Minibinder variants against the UPF0235 protein RHE_CH03912

The binder covers a patch of RHE_CH03912, a UPF0235 protein from Rhizobium etli, made up of one face of the C-terminal helix, a short stretch of strand and nearby loops. The helix side is rich in charged residues, most of them acidic, while the strand offers hydrophobic ones. All structures and outcomes here are predictions, untested by experiment.

Target sequence: MDHPLPAGRLSPPWKLFADHLRLTVRLTPNGGRDAFDGIDTDSEGETYLGARVTAVPEKGKANKALIALVSKSVGVAKSSVSVISGETARKKILRIEGDPEDLARKLEVFLE

Starting binder, 84 residues: SLLEAFLRSAERQLRAAKAPEDRRVAREAVRELRRAVRDFDPRRAMRRLIRVFERLIRENPGLSPPFRDRLKFRFRLLRRELRQ

A model of the two together, with the target as the first chain:
Amino acid sequence: MDHPLPAGRLSPPWKLFADHLRLTVRLTPNGGRDAFDGIDTDSEGETYLGARVTAVPEKGKANKALIALVSKSVGVAKSSVSVISGETARKKILRIEGDPEDLARKLEVFLE
Amino acid sequence: SLLEAFLRSAERQLRAAKAPEDRRVAREAVRELRRAVRDFDPRRAMRRLIRVFERLIRENPGLSPPFRDRLKFRFRLLRRELRQ
Repeated sequence: MDHPLPAGRLSPPWKLFADHLRLTVRLTPNGGRDAFDGIDTDSEGETYLGARVTAVPEKGKANKALIALVSKSVGVAKSSVSVISGETARKKILRIEGDPEDLARKLEVFLE
Repeated sequence: SLLEAFLRSAERQLRAAKAPEDRRVAREAVRELRRAVRDFDPRRAMRRLIRVFERLIRENPGLSPPFRDRLKFRFRLLRRELRQ
């Protein structure tokens, strides 16, 4: 049996539901490349996955790029990823449709 | 909820199971997750599931890696959830 992971790891920035996963992201538009920055916490202790995209901050363009980045990372169609909170804010909640265990396992690499 | 997410995924795994040991273990996992989703005390249900998943891993060394890895994943996530 594998040994449990050490105590003190950050809480995941996602929550599992029966048919989807909700992911908290902080988006940096105009950021030089499309990439993830890893897990961090805000000043209130809330955990998020940092992401940057080269797209300009215009409403919709950066979000579209974020959706493309996330969908590629977890291996789902872009249509399976949507912004459900924070459309015009840097801190957003994404809904990702799919098998919640599969999605969470793919995102766990960021917790390491 | 976390338990409903686990149940949905476990049901998918049961439908995909081919080997007899995989099917037997997957069926028991689904049965135990269904019981847990119905429990009025979710934390008690999670503690019981931890013991069930640990036992299933220990007692079924021939379990295929994909099925074993899911039990380990659920075990780890339940323990993290109970720490809160």

The binder meets this surface with helices 1 and 4. Helix 1 runs past target L16, F17 and D99 to E101, and helix 4 follows the target helix from E101 to E108 and reaches the target's N-terminal loop. Each candidate is a mutation of the incumbent, the best design at that point, and is compared with it.

The first candidate, R76I, replaces a helix 4 arginine that forms a salt bridge with target E108. If the binder carries this mutation, it is predicted to bind far less strongly. No reliable binding position emerges, so there are no new contacts to read. The loss of a long, positive side chain beside an acidic surface is a plausible cause.

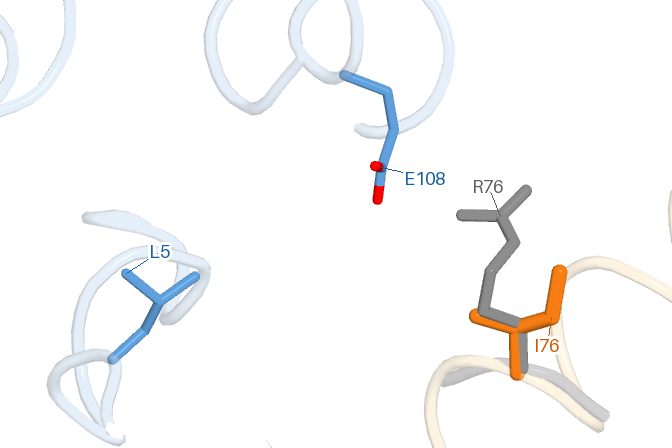
R76I near target L5 and E108, with the old side chain in gray, the new one in orange and target residues in blue. These views use one predicted model apiece and draw its polar contacts as dashes; only those that persist from model to model count as bonds in the text.

Q84N shortens the binder's C-terminal residue, which only grazes target S11. The predicted outcome for binding is essentially no change. Asparagine grazes the same serine, so the length of this amide seems to matter little. The incumbent keeps Q84.

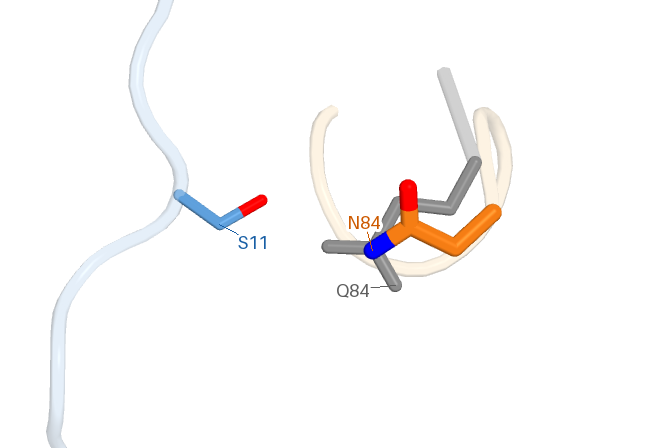
Q84N beside target S11.

F6T puts threonine in helix 1, in place of a ring that rests against target E101. Where this mutation is made, predicted affinity slips. Threonine hardly reaches E101, binder R70 stops resting on target R105, and binder R76 loses its salt bridge to target E108. A small, beta-branched residue may support the helix less well and let the interface shift.

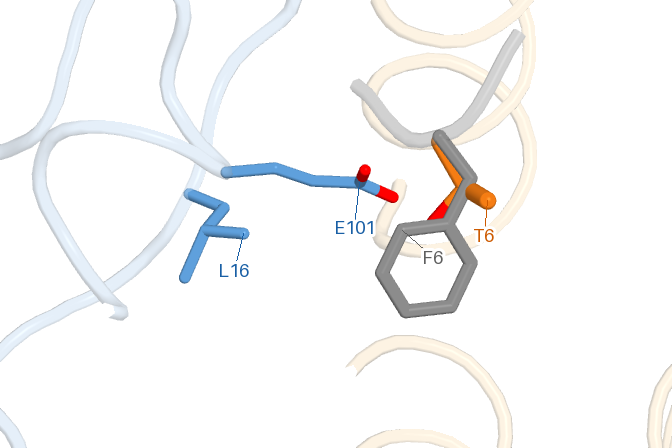
F6T with target L16 and E101.

R76V trades the arginine paired with target E108 for a small hydrophobic residue. With valine here, the binder is expected to bind far less strongly, and its placement on the target becomes uncertain. Like isoleucine, valine has neither the charge nor the reach to pair with the glutamate, which may explain their similar results.

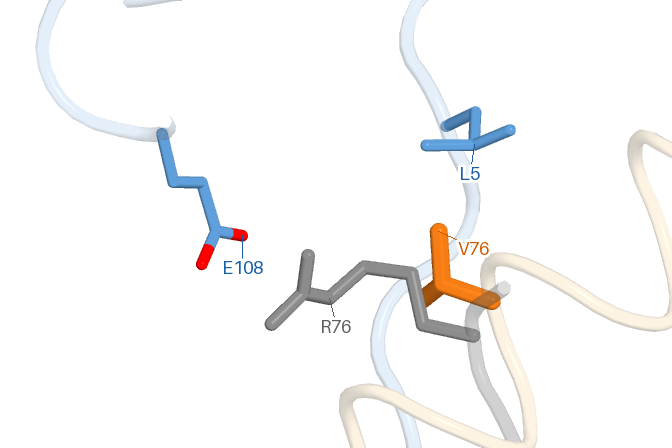
R76V near target L5 and E108.

S9Q lengthens a helix 1 serine that hydrogen bonds to target D99 and lies against target E101. The computed outcome is a large loss in binding, with no dependable model of the complex. Glutamine can also form hydrogen bonds, so the likely problem is size, since serine works at close range.

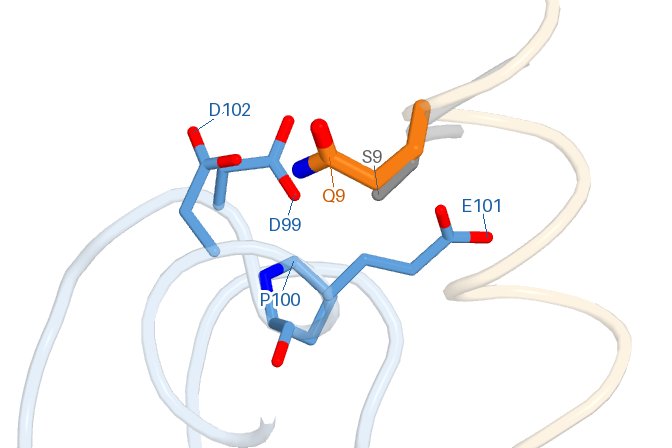
S9Q laid onto the incumbent's pose, with target D99, P100, E101 and D102.

R76Y substitutes an aromatic ring for the arginine that bridges to target E108. Modelled affinity falls, and the binder has no well-defined position on the target. Tyrosine's length and hydroxyl apparently do not make up for arginine. The starting design remains the incumbent.

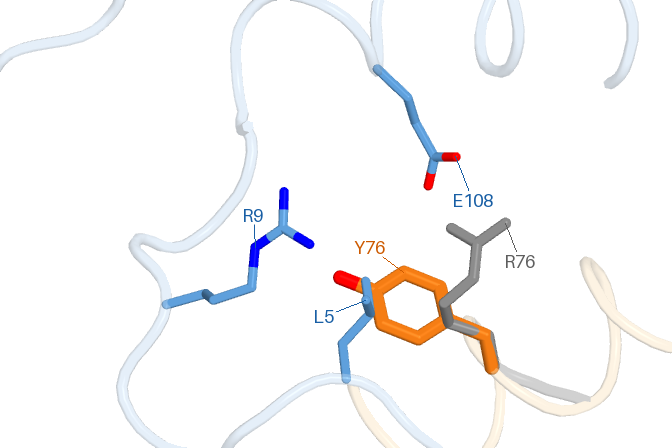
R76Y overlaid on the incumbent's pose, near target L5, R9 and E108.

F6M exchanges the ring lying against target E101 for a flexible, unbranched hydrophobic chain. If the binder is changed this way, it is predicted to bind more strongly, and this candidate becomes the incumbent. Methionine itself only brushes E101, but binder R70 now settles against that glutamate. Threonine also gives up most of the direct contact, so the difference may lie in methionine's better fit to a helix and to its neighbours.

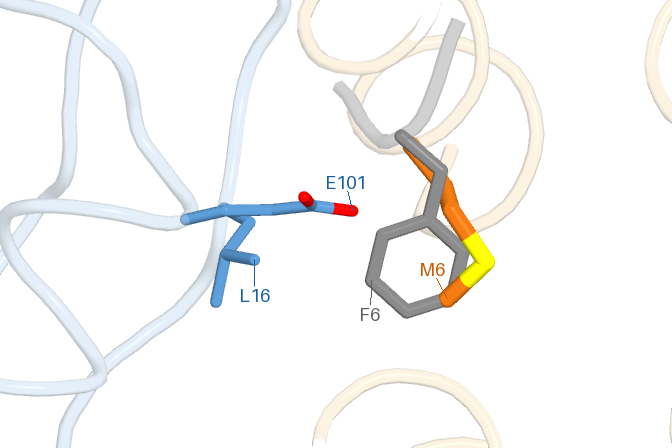
F6M with target L16 and E101.

R76Y is next made alongside M6, in an incumbent whose R76 has only a faint contact with target E108. The predicted outcome is a large loss, and no trustworthy complex results. So slight a contact does not explain the drop. The arginine may contribute through longer-range attraction or through the stability of helix 4.

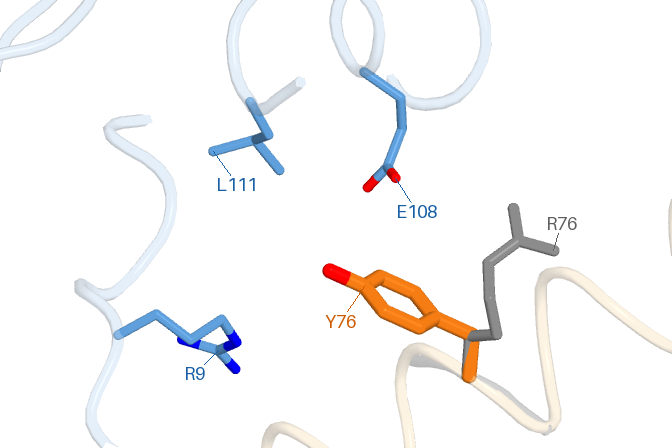
R76Y superposed on the incumbent's pose, with target R9, E108 and L111.

R74P places proline in helix 4, where arginine lies against target E101 and forms a salt bridge with it. Where this mutation is made, computed affinity drops steeply, and the binding mode is unresolved. Proline both removes the charge and breaks the helix's backbone hydrogen bonding, and either could be responsible.

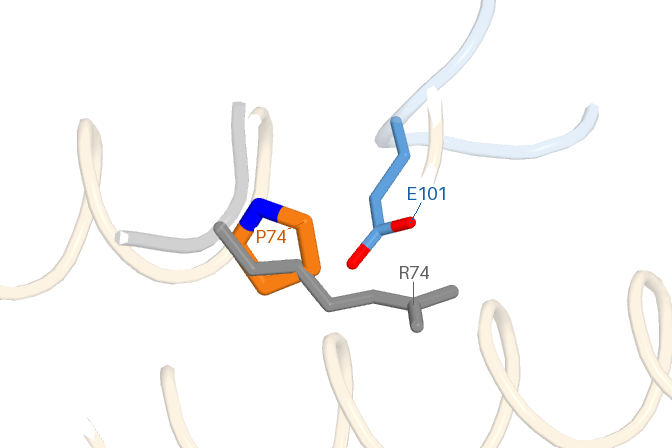
R74P laid onto the incumbent's pose beside target E101.

F73I alters the helix 4 phenylalanine that lies across target E101, A104, R105 and E108. With isoleucine, the binder is expected to bind far less strongly and cannot be placed with confidence. The ring spans about two turns of the target helix, a surface that a shorter, branched side chain probably cannot cover.

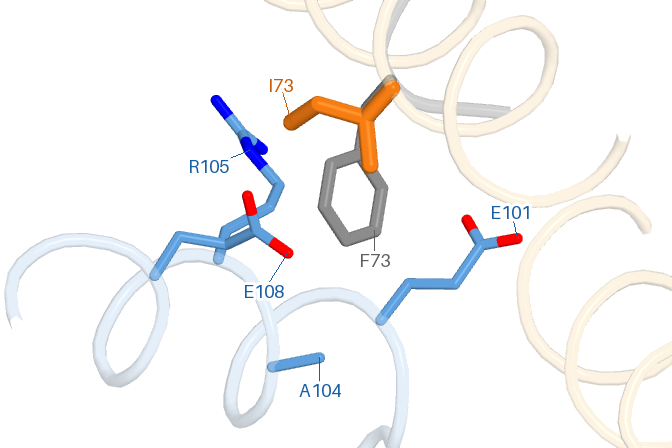
F73I overlaid on the incumbent's pose, with target E101, A104, R105 and E108.

F73V puts a still smaller hydrophobic residue in place of the same ring, over target A104 and its charged neighbours. The modelled outcome is a large loss in binding, again without a reliable complex. Hydrophobic character alone appears insufficient at this position.

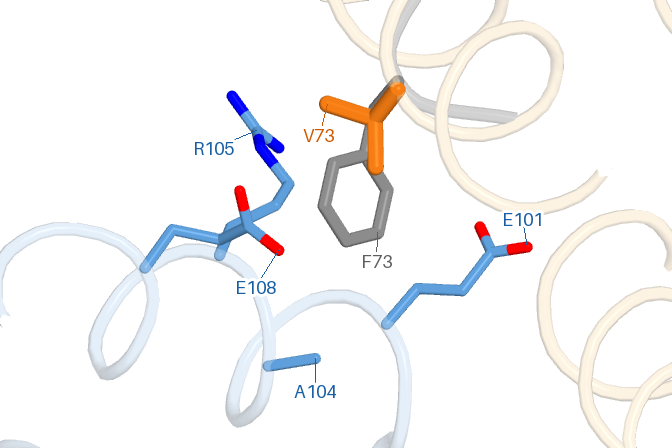
F73V superposed on the incumbent's pose, facing target E101, A104, R105 and E108.

F73Q sets a flexible polar side chain where the ring meets the target helix. Predicted affinity falls sharply, and the binder's position is uncertain. Glutamine is comfortable in helices, so beta branching cannot account for all three results. The common factor is more likely the missing ring, which can lie flat against alanine and the aliphatic stems of charged residues.

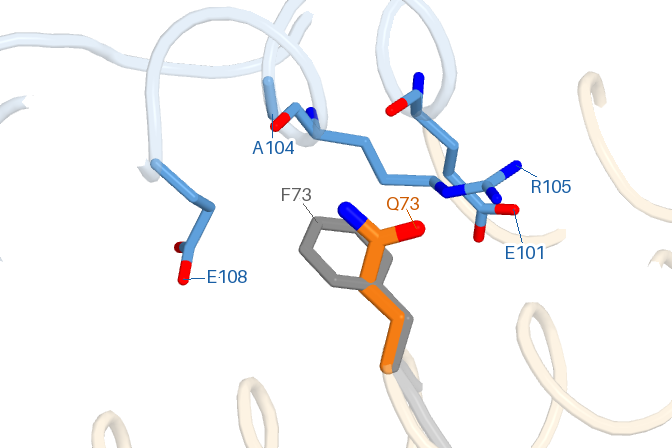
F73Q laid onto the incumbent's pose, among target E101, A104, R105 and E108.

F40P changes a binder loop residue that has no consistent contact with the target. If proline sits here, the binder is predicted to bind more strongly, and the mutation joins F6M in the incumbent. The proline makes no lasting contact either, but binder R83 gains a hydrogen bond to the backbone of target G8. A stiffer loop might adjust how the helices sit, though the contacts do not establish that link.

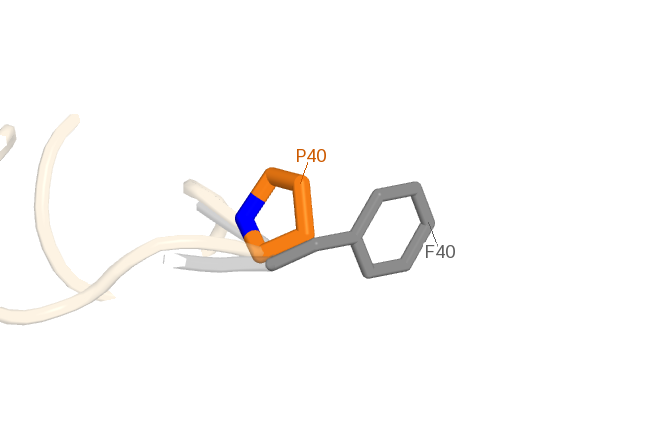
F40P in its binder loop, with no target residue near enough to draw.

R76Y is now made in the incumbent carrying M6 and P40, where the arginine just skims target E108. The computed outcome is a large loss, with no convincing bound arrangement. Tyrosine thus trails arginine in three backgrounds, which suggests that R76 matters even without a firm salt bridge.

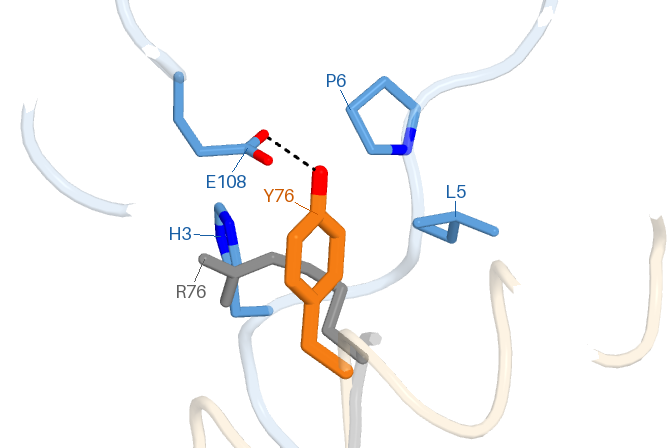
R76Y near target H3, L5, P6 and E108.

A5V enlarges the helix 1 alanine nestled against target L16, F17 and P100. Where this mutation is made, predicted affinity plunges. Valine touches the same residues, but binder R70 no longer rests on target R105, and binder Q84 loses the hydrogen bond it makes to target S11 in the incumbent. The added bulk probably nudges the binder out of position, disturbing distant contacts.

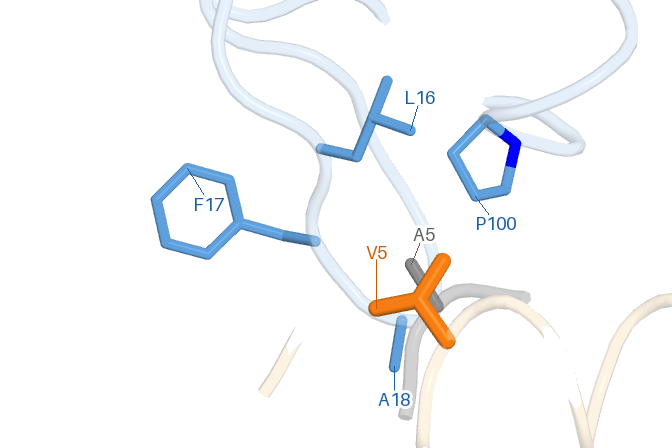
A5V with target L16, F17, A18 and P100.

R8A trims a helix 1 arginine that, in the incumbent, leans on target A18. With this mutation the binder is expected to bind more strongly, and it is carried forward with F6M and F40P. Alanine keeps the contact with A18, so the contacts offer no clear explanation. It may favor the helix while shedding a long, mobile side chain that the site does not need.

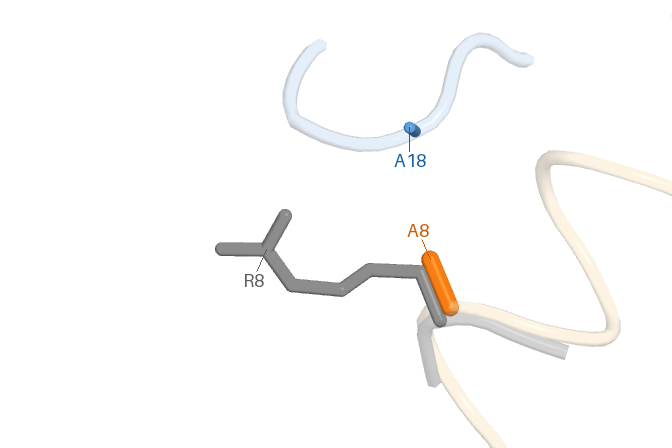
R8A beside target A18.

S9Y introduces a large ring at the serine that now hydrogen bonds to both target D99 and the backbone of target E101, while lying against the latter. The predicted outcome is a large loss, and the complex is poorly defined. As with glutamine, a bigger side chain probably cannot fit this close to the start of the target helix.

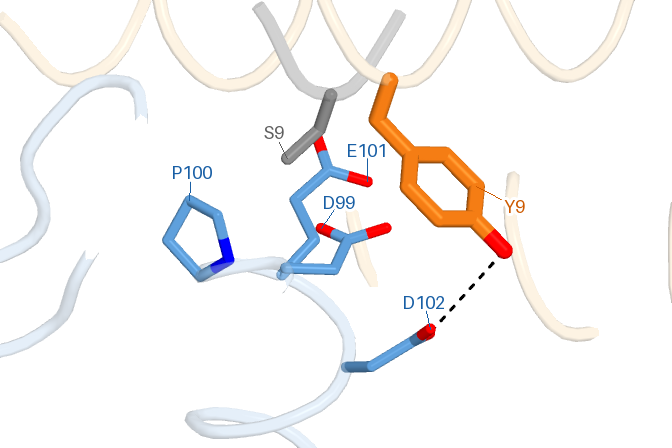
S9Y overlaid on the incumbent's pose, with target D99, P100, E101 and D102.

R83K keeps the positive charge at the end of helix 4, where arginine hydrogen bonds to the backbone of target G8. Modelled affinity is roughly preserved, and the incumbent retains R83. Lysine has no persistent target contact, and binder R12 no longer lies closely against target D99. The bond to G8 therefore looks dispensable, which casts doubt on it as the source of the gain from F40P.

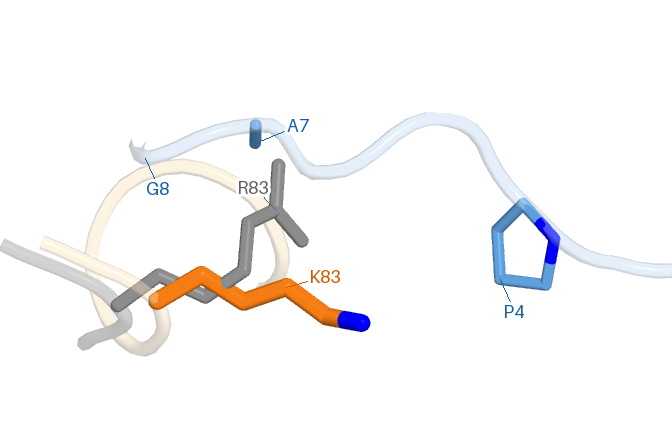
R83K near target P4, A7 and G8.

M6R brings a positive charge to the position where methionine lightly touches target E101. If the binder carries it, binding is predicted to be far weaker. The arginine does form a salt bridge with E101, and both it and binder L77 rest against target L16 and E101. However, binder A5 loses contact with target L16 and P100, and binder S9 loses its hydrogen bond to target D99. The new contacts seem to come at the cost of the close fit of helix 1.

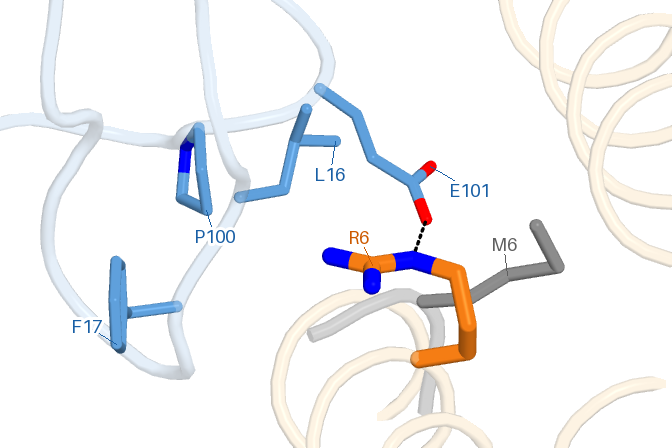
M6R with target L16, F17, P100 and E101.

The best design overall combines F6M, R8A and F40P, and is predicted to bind far more strongly than the starting one.

Its sequence: SLLEAMLASAERQLRAAKAPEDRRVAREAVRELRRAVRDPDPRRAMRRLIRVFERLIRENPGLSPPFRDRLKFRFRLLRRELRQ

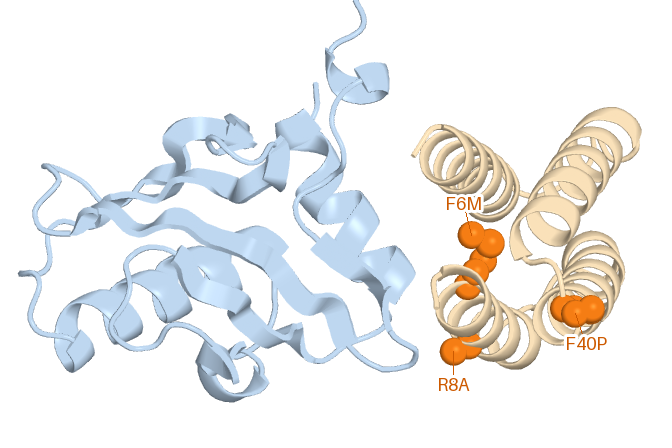
The whole final complex, with the target in pale blue, the binder in pale orange and the side chains that differ from the start as orange spheres.

The predictions favor a binder with small residues where helix 1 comes closest to the target: A5 against target L16, F17 and P100, A8 against target A18, and S9 hydrogen bonded to target D99 and the E101 backbone. Methionine is the preferred residue among those tried at binder position 6. On helix 4, the predictions favor the ring of F73 across target E101, A104, R105 and E108.

Arginines meet the surrounding acidic surface. In the final model, binder R12 pairs with target D99, R70 with E101 and D102, R74 with E101, and R80 with E108, although no mutation tests R12, R70 or R80. Binder R76 is strongly favored despite its faint contact. Binder positions 83 and 84 tolerate the conservative changes tried, and proline is favored at loop position 40, away from the interface.

The predictions argue against added bulk at binder positions 5 and 9, threonine or arginine at 6, loss of the ring at 73, proline at 74, and hydrophobic or aromatic replacements at 76. Even on this acidic patch, an extra salt bridge appears to be worth less than keeping helix 1 closely seated.